Q: What does a small protein need in order to hold a surface that is greasy in one place and charged a few atoms away?

A: It has to bury nonpolar side chains without stranding polar ones, and to meet each charge with its opposite. That is the problem posed here by the target, a DUF1349 domain-containing protein, and the binder facing it is a 63-residue miniprotein. All structures and outcomes below are computed predictions, with nothing measured in a laboratory, so whether any of these designs really binds is unknown.

Target sequence: MIKATDFYWINEPQNWSREGGALSVTTDEKTDFWNKTWYGFERFSGHFFGIDVTGDFTFQVKVRAGFSALYDQAGVMFLADQNHWLKAGVELNDGAPAIGSVLTINHSDWATGIFPDGVEAFSMRLTRKGENLRLQYSTDGKNWPLLRLAHFPTFKKYAVGVMCCTPERGGLSVQFEDLWLTAAIDKDLHDLS

Starting binder sequence: RELFLDALDKAQENGGFWIIIDYEQLSDNRWKVTLKNLDDSDDEIRYYLTIGEDGDTYLTKID

Computed backbone of the complex, before any changes:
Amino acid sequence: MIKATDFYWINEPQNWSREGGALSVTTDEKTDFWNKTWYGFERFSGHFFGIDVTGDFTFQVKVRAGFSALYDQAGVMFLADQNHWLKAGVELNDGAPAIGSVLTINHSDWATGIFPDGVEAFSMRLTRKGENLRLQYSTDGKNWPLLRLAHFPTFKKYAVGVMCCTPERGGLSVQFEDLWLTAAIDKDLHDLS
Amino acid sequence: RELFLDALDKAQENGGFWIIIDYEQLSDNRWKVTLKNLDDSDDEIRYYLTIGEDGDTYLTKID
């Protein structure tokens, strides 16, 4: 199913490495994923490391990052093309971390929530089942609150992976570890384990 | 999910960037898990993973 050479970058960062069981990234200057809503601009310059997938799956990863500037962000991303994608993770807003997601079906739909200060690492879980995307996150690896449930149109092929970007600066250090890409989990929607 | 972190740790003892690519629950307390090394495309490991009554994880590599 998965080969080592199948993973690839979209917008490969100048500085990254894979050592010690972690993918480490330093973000490039003024990188972002956004389509039009509120700001009017289209940006598809954020960093994505992932793999092409077809059908149903679960993707899961643990993330560590030193968020410090407005819109610093790291998490997961699912995409069909530059106008159809979902990104999700932690993003620094107004001096505090926020857990959130952006669903883009030609235009970006942004939702945010409160995320605790002082969390060293968090995990993201994204499941595709049919035309449904289920996003969960965890700060303890045991409880996986639902972040978003969304419809996503059917395409022939998608990509799923990790993403990070710094729309207002560069130089954010991000580590991704404990990656999972398996068949879609077979748990009820309200089973948050 | 936290269970399979022990399998990742075990696989990564000698280096590499490993991911979980499959798992199958065999009983209430036993799984088979498959991991792949992204740094070496031919390098795959499978474990039986058992949770004992003490809550500890026991891994057995599948030949």
């Amino acid at each position: 199913m998965i080969k080592a050479t199948d993973f690839y970058w979209i917008n490969e960062p100048q500085n990254w490495s894979r050592e010690g069981g972690a993918l480490s990234v330093t973000t490039d200057e003024k990188t972002d994923f956004w389509n039009k809503t509120w700001y009017g601009f289209e940006r598809f310059s954020g960093h994505f490391f992932g793999i092409d997938v077809t059908g149903d799956f679960t993707f899961q990863v643990k993330v560590r990052a030193g968020f410090s500037a407005l819109y610093d962000q790291a998490g997961v991303m699912f995409l069909a093309d530059q106008n159809h994608w979902l990104k999700a993770g932690v993003e620094l807003n107004d001096g505090a971390p926020a857990i959130g997601s952006v669903l883009t079906i030609n235009h970006s739909d942004w939702a945010t929530g409160i995320f605790p200060d002082g969390v060293e690492a968090f995990s993201m879980r994204l499941t595709r089942k049919g035309e449904n995307l289920r996003l969960q996150y965890s700060t303890d690896g045991k409880n996986w609150p639902l972040l978003r449930l969304a419809h996503f149109p059917t395409f022939k092929k998608y990509a799923v992976g990790v993403m990070c970007c710094t729309p207002e600066r560069g130089g954010l250090s991000v580590q991704f570890e404990d990656l999972w890409l398996t068949a879609a989990i077979d748990k009820d929607l309200h089973d948050l384990s | 999910r936290e269970l399979f972190l022990d399998a990742l740790d075990k696989a990564q003892e000698n280096g590499g960037f490993w991911i979980i690519i499959d798992y199958e629950q065999l009983s209430d307390n036993r799984w088979k898990v498959t991991l792949k090394n992204l740094d070496d495309s031919d390098d795959e490991i499978r474990y039986y993973l058992t949770i004992g009554e003490d809550g500890d994880t026991y891994l057995t590599k599948i030949d």

Q: Where do the two proteins meet?

A: The target offers nonpolar surface from Ile2, Ala4, Phe7, Leu23, Leu179 and Trp180, with charge close by from Lys3, Arg18, Lys142 and Asp178. In the starting model, the binder's Phe17 reaches the target's Arg18, Gly21, Ala22, Leu23 and Leu179, while its Ile20 pairs backbone to backbone with Leu179 and Leu181. The binder's Asp39 forms a salt bridge with the target's Arg18. This design is the first running best; each step below mutates the running best of that moment.

Q: Binder Leu38 sits in a loop against the target's Phe7. What happens with phenylalanine in place of Leu38?

A: The mutation is predicted to be deleterious, and the running best stays. Leu38 touches Phe7, and its backbone hydrogen-bonds to Arg18. The variant is not placed reliably, so its new contacts are unknown. The larger, flat ring may simply fit this spot less well than leucine.

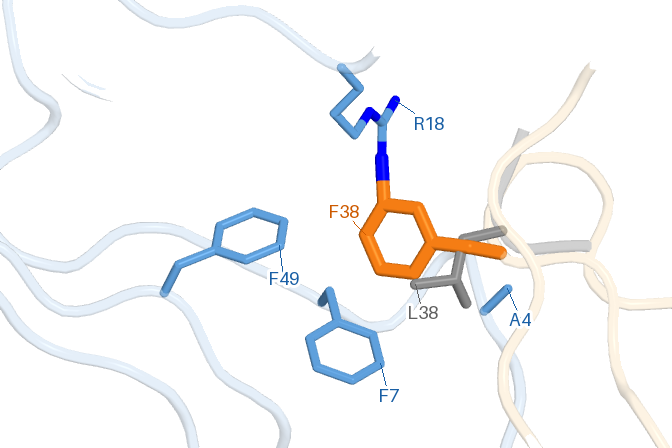
Phenylalanine (orange) in place of the binder's Leu38 (gray), near the target's Ala4, Phe7, Arg18 and Phe49 (blue). These views use one predicted model apiece and draw its polar contacts as dashes; only those that persist from model to model count as bonds in the text.

Q: The next step combines three mutations: alanine in place of Ile20 on the first strand, histidine in place of Lys36 on the second, and tyrosine in place of Leu38 in the loop. How does the set fare?

A: The modelled interface deteriorates, and the set is dropped. Ile20 covers Trp180, the Lys36 side chain hydrogen-bonds to the backbone of Ile2, and Leu38 rests on Phe7. No dependable pose shows what replaces these contacts. Alanine offers much less nonpolar surface to Trp180, which may contribute, but the three effects cannot be separated.

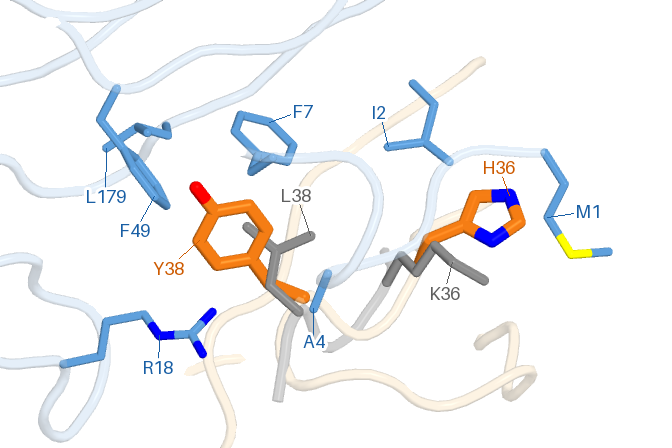
Tyrosine in place of Leu38 and histidine in place of Lys36, near the target's Ile2, Ala4, Phe7 and Arg18.

Q: What if arginine takes the place of Tyr23 on the first strand, and tyrosine the place of Lys36 on the second?

A: Together they are predicted to be neutral, so the running best is unchanged. Tyr23 touches Trp180 and Thr182; Lys36 touches Ile2 and Lys3. The variant's own contacts are uncertain. A gain at one position could be hiding a loss at the other, and this step cannot tell.

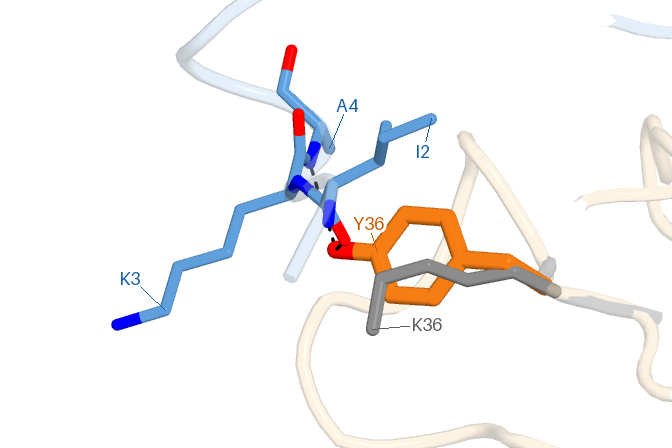
Tyrosine in place of Lys36, near the target's Ile2, Lys3 and Ala4.

Q: Binder Ile19, on the first strand, lies against the target's Ile2, Phe7 and Leu179. What does glutamine in place of Ile19 do?

A: Predicted affinity decreases, and the mutation is not kept. Its new contacts are not modelled with confidence, but the old ones are all with nonpolar residues. Glutamine's polar amide probably pays a price for being buried among them.

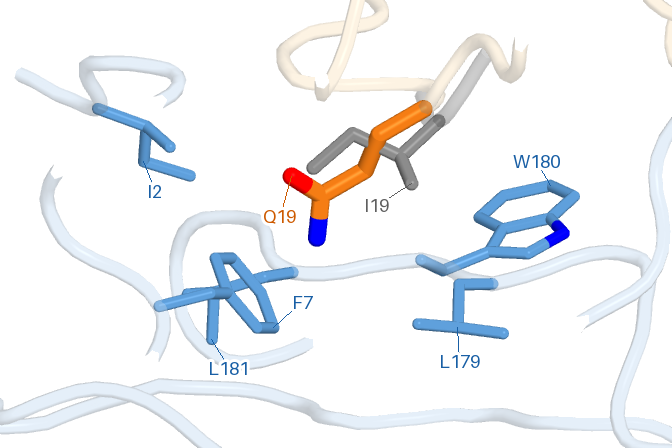
Glutamine in place of Ile19, laid onto the earlier design's pose, near the target's Ile2, Phe7, Leu179 and Trp180.

Q: Three mutations come together next: leucine in place of Phe4 on the first helix, glutamate in place of Ile21 on the first strand, and methionine in place of Asp40 in a loop. Is the combination tolerated?

A: No; it is predicted to be deleterious, and the running best stands. Phe4 covers Trp180, Ile21 touches Ile2, and Asp40 only grazes Ala4. The variant's pose is unreliable. A charged glutamate facing nonpolar Ile2 is one likely cost, though nothing here isolates it from the other two.

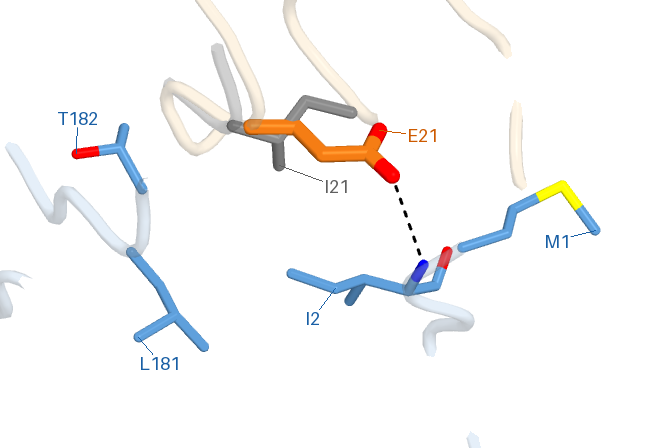
Glutamate in place of Ile21, near the target's Met1, Ile2, Leu181 and Thr182.

Q: Binder Arg1, in the loop that begins the chain, touches Trp180 but also lies near the target's Lys187, another positive charge. What does asparagine in place of Arg1 change?

A: Very little: the mutation is predicted to be neutral and is not carried forward. Asparagine removes the like-charge clash, yet also gives up a longer side chain that reaches Trp180. Those effects may cancel, although the new contacts are not reliably modelled.

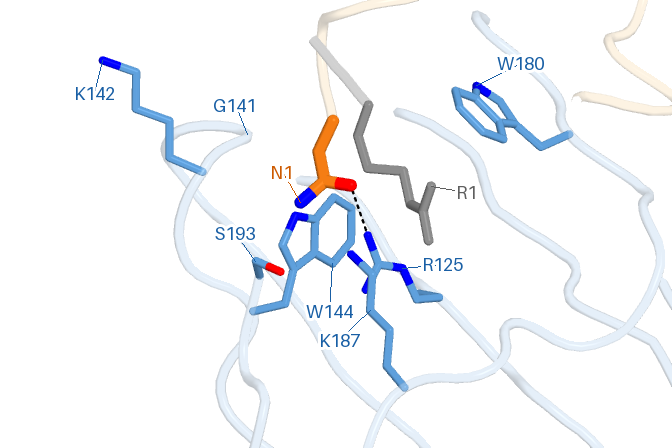
Asparagine in place of Arg1, near the target's Gly141, Lys142, Trp180 and Lys187.

Q: Binder Phe17, in a loop, has the widest set of contacts in the starting interface. Does it matter if tyrosine stands in place of Phe17, adding a single hydroxyl?

A: It does, and the modelled interaction gets weaker; phenylalanine stays. The original ring lies among Arg18, Gly21, Ala22, Leu23 and Leu179. Where tyrosine settles is unclear, but a polar hydroxyl is probably unwelcome in a largely nonpolar setting.

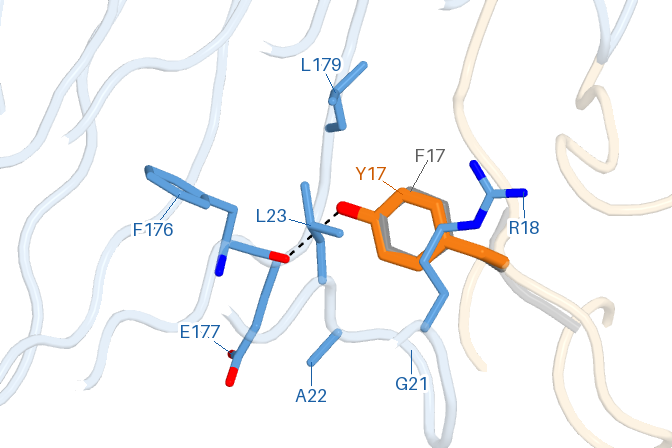
Tyrosine in place of Phe17, near the target's Arg18, Gly21, Ala22, Leu23 and Leu179.

Q: Now two neighbours on the first strand change: leucine in place of Ile21 and histidine in place of Asp22. What follows?

A: The modelled interface deteriorates, and both mutations are set aside. Ile21 touches Ile2, while Asp22 makes only slight contact with Thr182. Leucine is as nonpolar as isoleucine, so greasiness alone does not account for the loss. Without a trusted pose, the contacts leave the cause open.

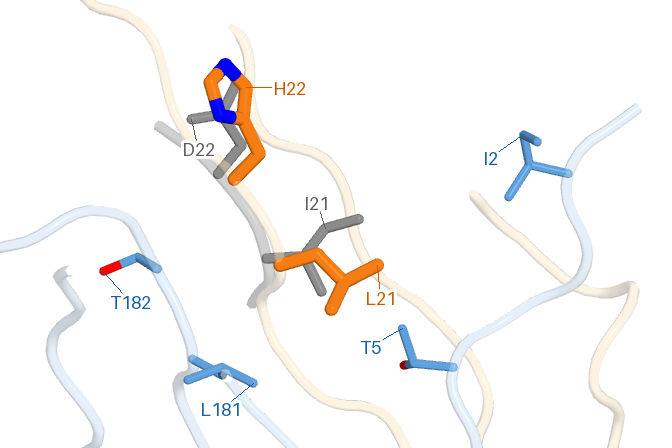
Leucine in place of Ile21 and histidine in place of Asp22, near the target's Ile2, Thr5, Leu181 and Thr182.

Q: What if arginine goes in place of Phe17, together with proline in place of Tyr23 on the first strand?

A: This pair is predicted to be deleterious, leaving the running best as it was. Phe17's contacts include the target's own Arg18, so a second positive charge there is a plausible problem. Proline may also disturb the strand. The model gives no firm new contacts, and the two costs cannot be divided.

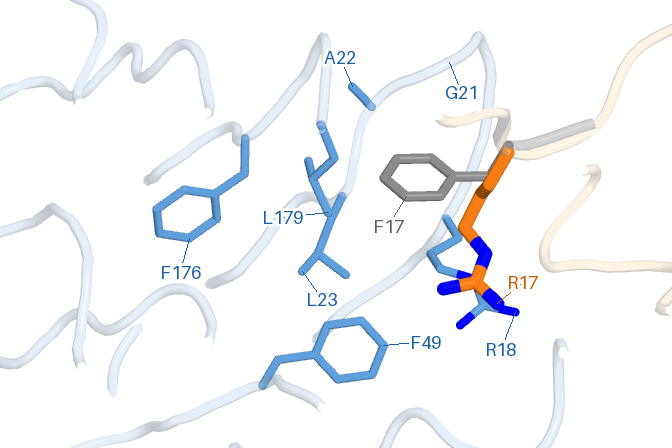
Arginine in place of Phe17, laid onto the earlier design's pose, near the target's Arg18, Gly21, Ala22, Leu23 and Leu179.

Q: Two positions near Trp180 change next: methionine in place of Arg1 and valine in place of Tyr23. How does the pair do?

A: Predicted affinity increases, and this design becomes the running best. Met1 and Val23 both still touch Trp180; Lys187's like charge is no longer faced, while contacts from position 23 to Thr182 and from Ile19 to Ile2 are lost. Nonpolar side chains plausibly suit Trp180, but credit cannot be assigned to either mutation alone.

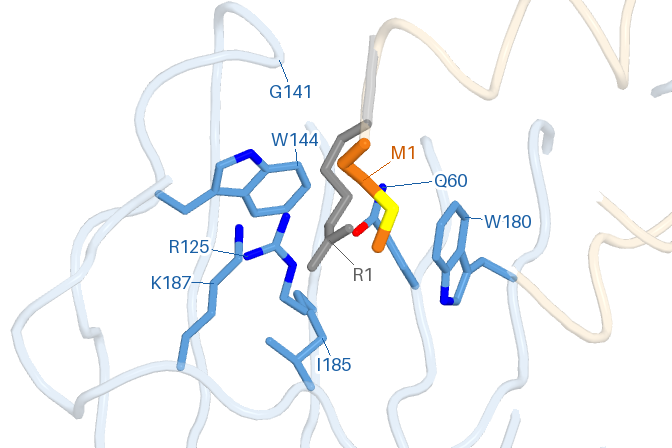
Methionine in place of Arg1, near the target's Gly141, Trp180, Ile185 and Lys187.

Q: How much does that new methionine's side chain matter? The next step puts alanine in place of Met1.

A: Hardly at all, by this prediction: the outcome is neutral, and methionine remains in the running best. Met1 rests on Trp180, whereas Ala1 only brushes Trp180, Gln60, Arg125 and Gly141. Contact at this chain end seems to be worth little.

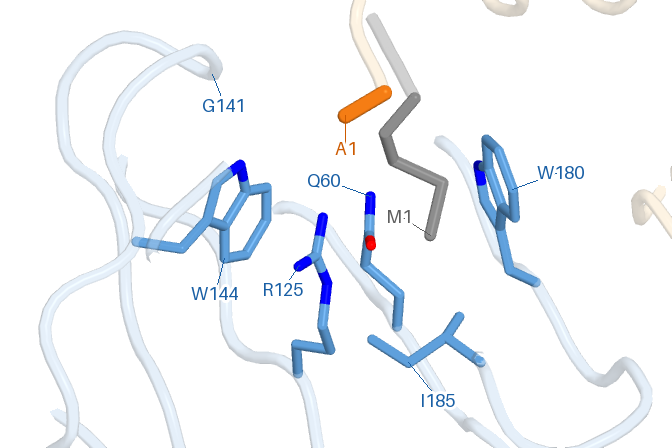
Alanine in place of Met1, near the target's Gln60, Arg125, Gly141 and Trp180.

Q: Three mutations arrive together: phenylalanine in place of Leu8 and arginine in place of Gln12, both on the first helix, and valine in place of Lys36 on the second strand. What is their joint effect?

A: The modelled interface improves by a large margin, and all three are carried forward. Phe8 keeps contact with Asp178 and adds Leu179. Arg12 touches Gly21 and forms a salt bridge with Asp178, where Gln12 had only grazed Gly21. Val36 gives up most of lysine's contact with Ile2 and Lys3. The new opposite-charge pairing is a likely contributor, but the step does not isolate it.

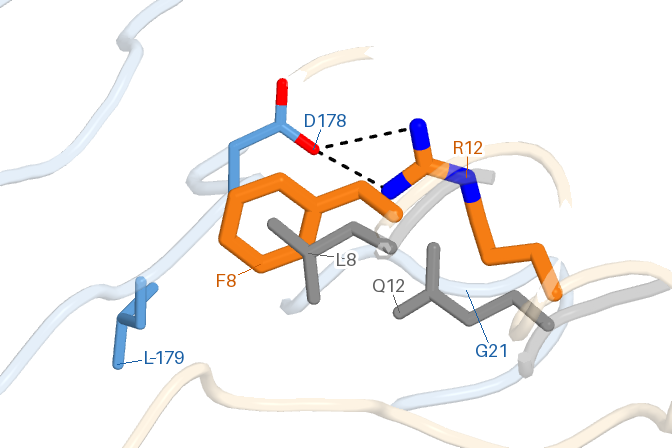
Phenylalanine in place of Leu8 and arginine in place of Gln12, near the target's Gly21, Asp178 and Leu179.

Q: Next come aspartate in place of Glu2 in the first loop, phenylalanine in place of Leu5 on the helix, and valine in place of Phe17. Does the balance shift?

A: The set is predicted to be neutral, so the running best stays. Asp2 gains a backbone pairing with Gly141, and Phe5 still makes only light contact. Val17 keeps Arg18, Gly21 and Ala22 but loses Leu23 and Leu179, as a smaller side chain might. Gains and losses may offset one another.

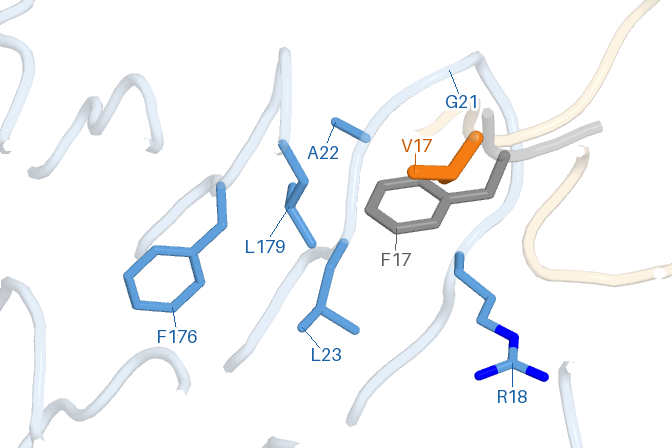
Valine in place of Phe17, near the target's Arg18, Gly21, Ala22, Leu23 and Leu179.

Q: What comes of methionine in place of Phe4 on the helix, aspartate in place of Leu38 in the loop, and tyrosine in place of Glu44 on the third strand?

A: Predicted affinity decreases sharply, and none is kept. Met4 still covers Trp180, and Tyr44 still touches Met1. Asp38 gains a salt bridge with Arg18 but leaves Ala4, Phe7 and Phe49, while the binder's Asp39 loses its own salt bridge with Arg18. Trading nonpolar contact for a charge pairing that already existed next door looks like a poor exchange, though the mutations were made together.

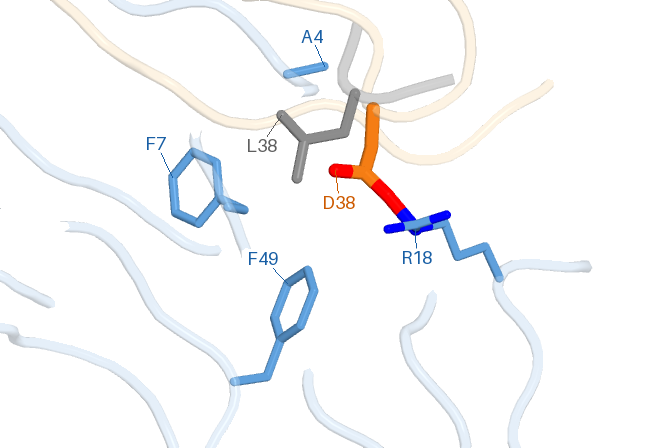
Aspartate in place of Leu38, near the target's Ala4, Phe7, Arg18 and Phe49.

Q: Binder Leu5, on the first helix, now only grazes the target's Asp178. What does serine in place of Leu5 do?

A: The mutation is predicted to be beneficial and enters the running best. Ser5 still only grazes Asp178, but elsewhere Phe8 gains contact with Trp180 and Ser41 with Lys3. A small polar side chain may sit more easily beside an acidic residue than leucine does.

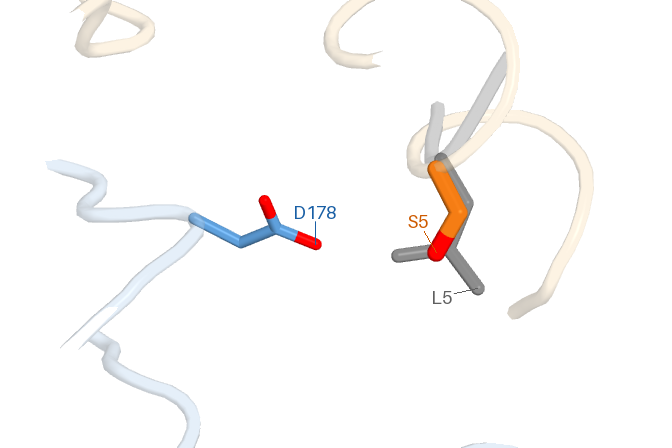
Serine in place of Leu5, near the target's Asp178.

Q: Two loop positions change next: histidine in place of Met1 and phenylalanine in place of Ser41. Do they help or hurt?

A: Neither, as a pair: the prediction is neutral, and the running best is retained. Position 1 loses a backbone pairing with Gly141 and merely brushes Lys142. Phe41 trades Lys3 and Ala4 for Thr5. The larger ring brings no net advantage that the model can see.

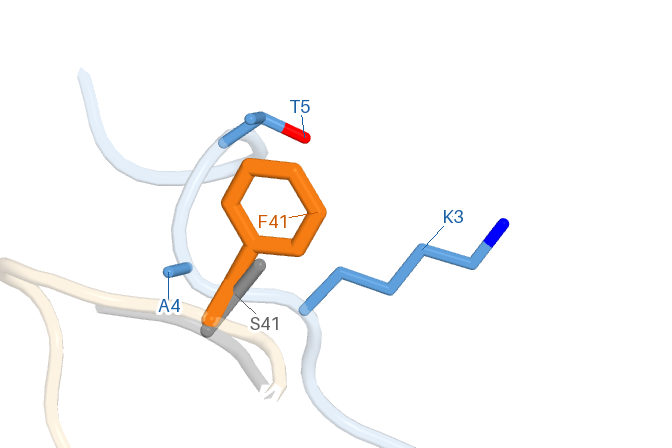
Phenylalanine in place of Ser41, near the target's Lys3, Ala4 and Thr5.

Q: Binder Gly16 sits in the loop just before Phe17 and only skims the target's Gly21. What does asparagine in place of Gly16 do?

A: The modelled interaction gets weaker, and glycine stays. The listed contact is the same before and after, so contacts do not explain the loss. Glycine's lack of a side chain may matter to the loop itself, but that is only a guess.

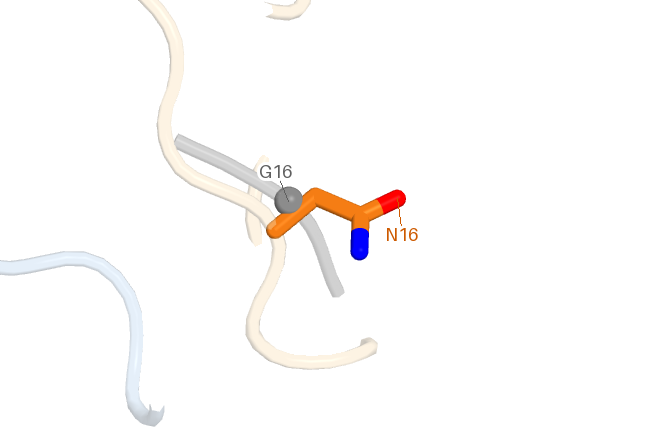
Asparagine in place of Gly16, with no target residue close enough to be drawn.

Q: Leu38 comes up again, this time with isoleucine in its place, a side chain of the same size and greasiness but a different shape. What is the result?

A: Predicted affinity increases, and isoleucine joins the running best. Ile38 keeps Ala4 and Phe7, adds Lys3 and a backbone pairing with Ala4, and gives up Phe49; Ile21 also loses Ile2. The added backbone pairing may outweigh those losses.

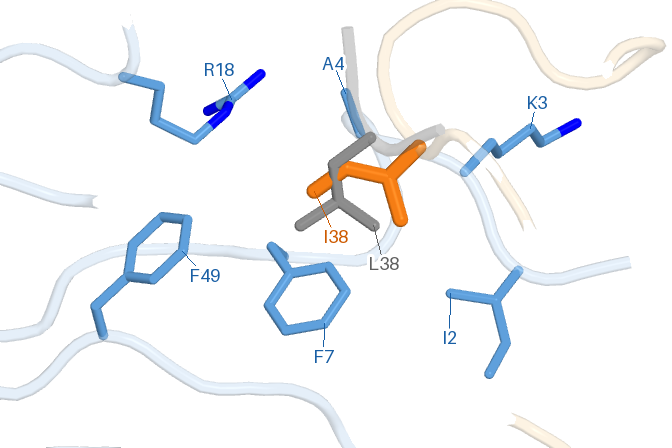
Isoleucine in place of Leu38, near the target's Ile2, Lys3, Ala4, Phe7 and Phe49.

Q: Which design is the overall best?

A: It is this last one, predicted to be far better than the start. It carries Met1, Ser5, Phe8, Arg12, Val23, Val36 and Ile38.

Final binder sequence: MELFSDAFDKARENGGFWIIIDVEQLSDNRWKVTLVNIDDSDDEIRYYLTIGEDGDTYLTKID

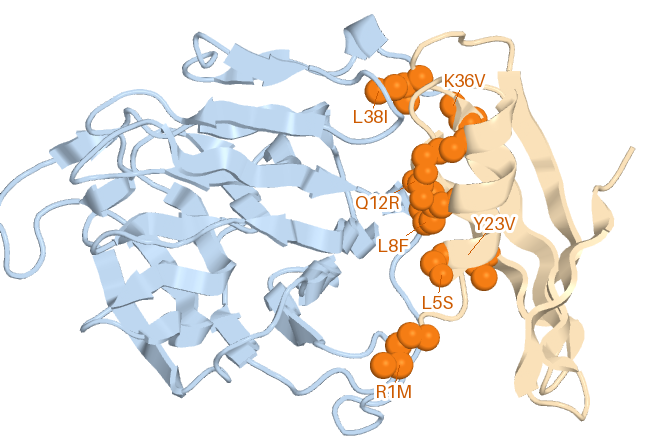
The whole modelled complex, target in pale blue and binder in pale orange, with side chains that differ from the start as orange spheres.

Q: What does this target want from a binder?

A: The predictions favor a nonpolar core with a few well-placed charges. Position 17 favors phenylalanine: tyrosine alone is worse, arginine is worse in company, and valine is only neutral in company. Position 19 favors isoleucine over polar glutamine. Position 38 favors a compact nonpolar side chain, isoleucine ahead of leucine; phenylalanine is worse alone, and tyrosine and aspartate fall in sets that are worse.

Around Trp180, the best design uses Phe4, Phe8, Ile19, Ile20 and Val23. Replacements at 4 and 20 appear only in losing combinations, so keeping the originals is sensible but not proven. Near Asp178, serine at 5 is favored on its own, and arginine at 12 offers an opposite charge, though its benefit arrived along with Phe8 and Val36. Asp39 remains a useful partner for Arg18.

Position 1 is forgiving, and Gly16 is best left alone. The main things to avoid are polar or charged groups against the nonpolar patch, and bulky rings at position 38.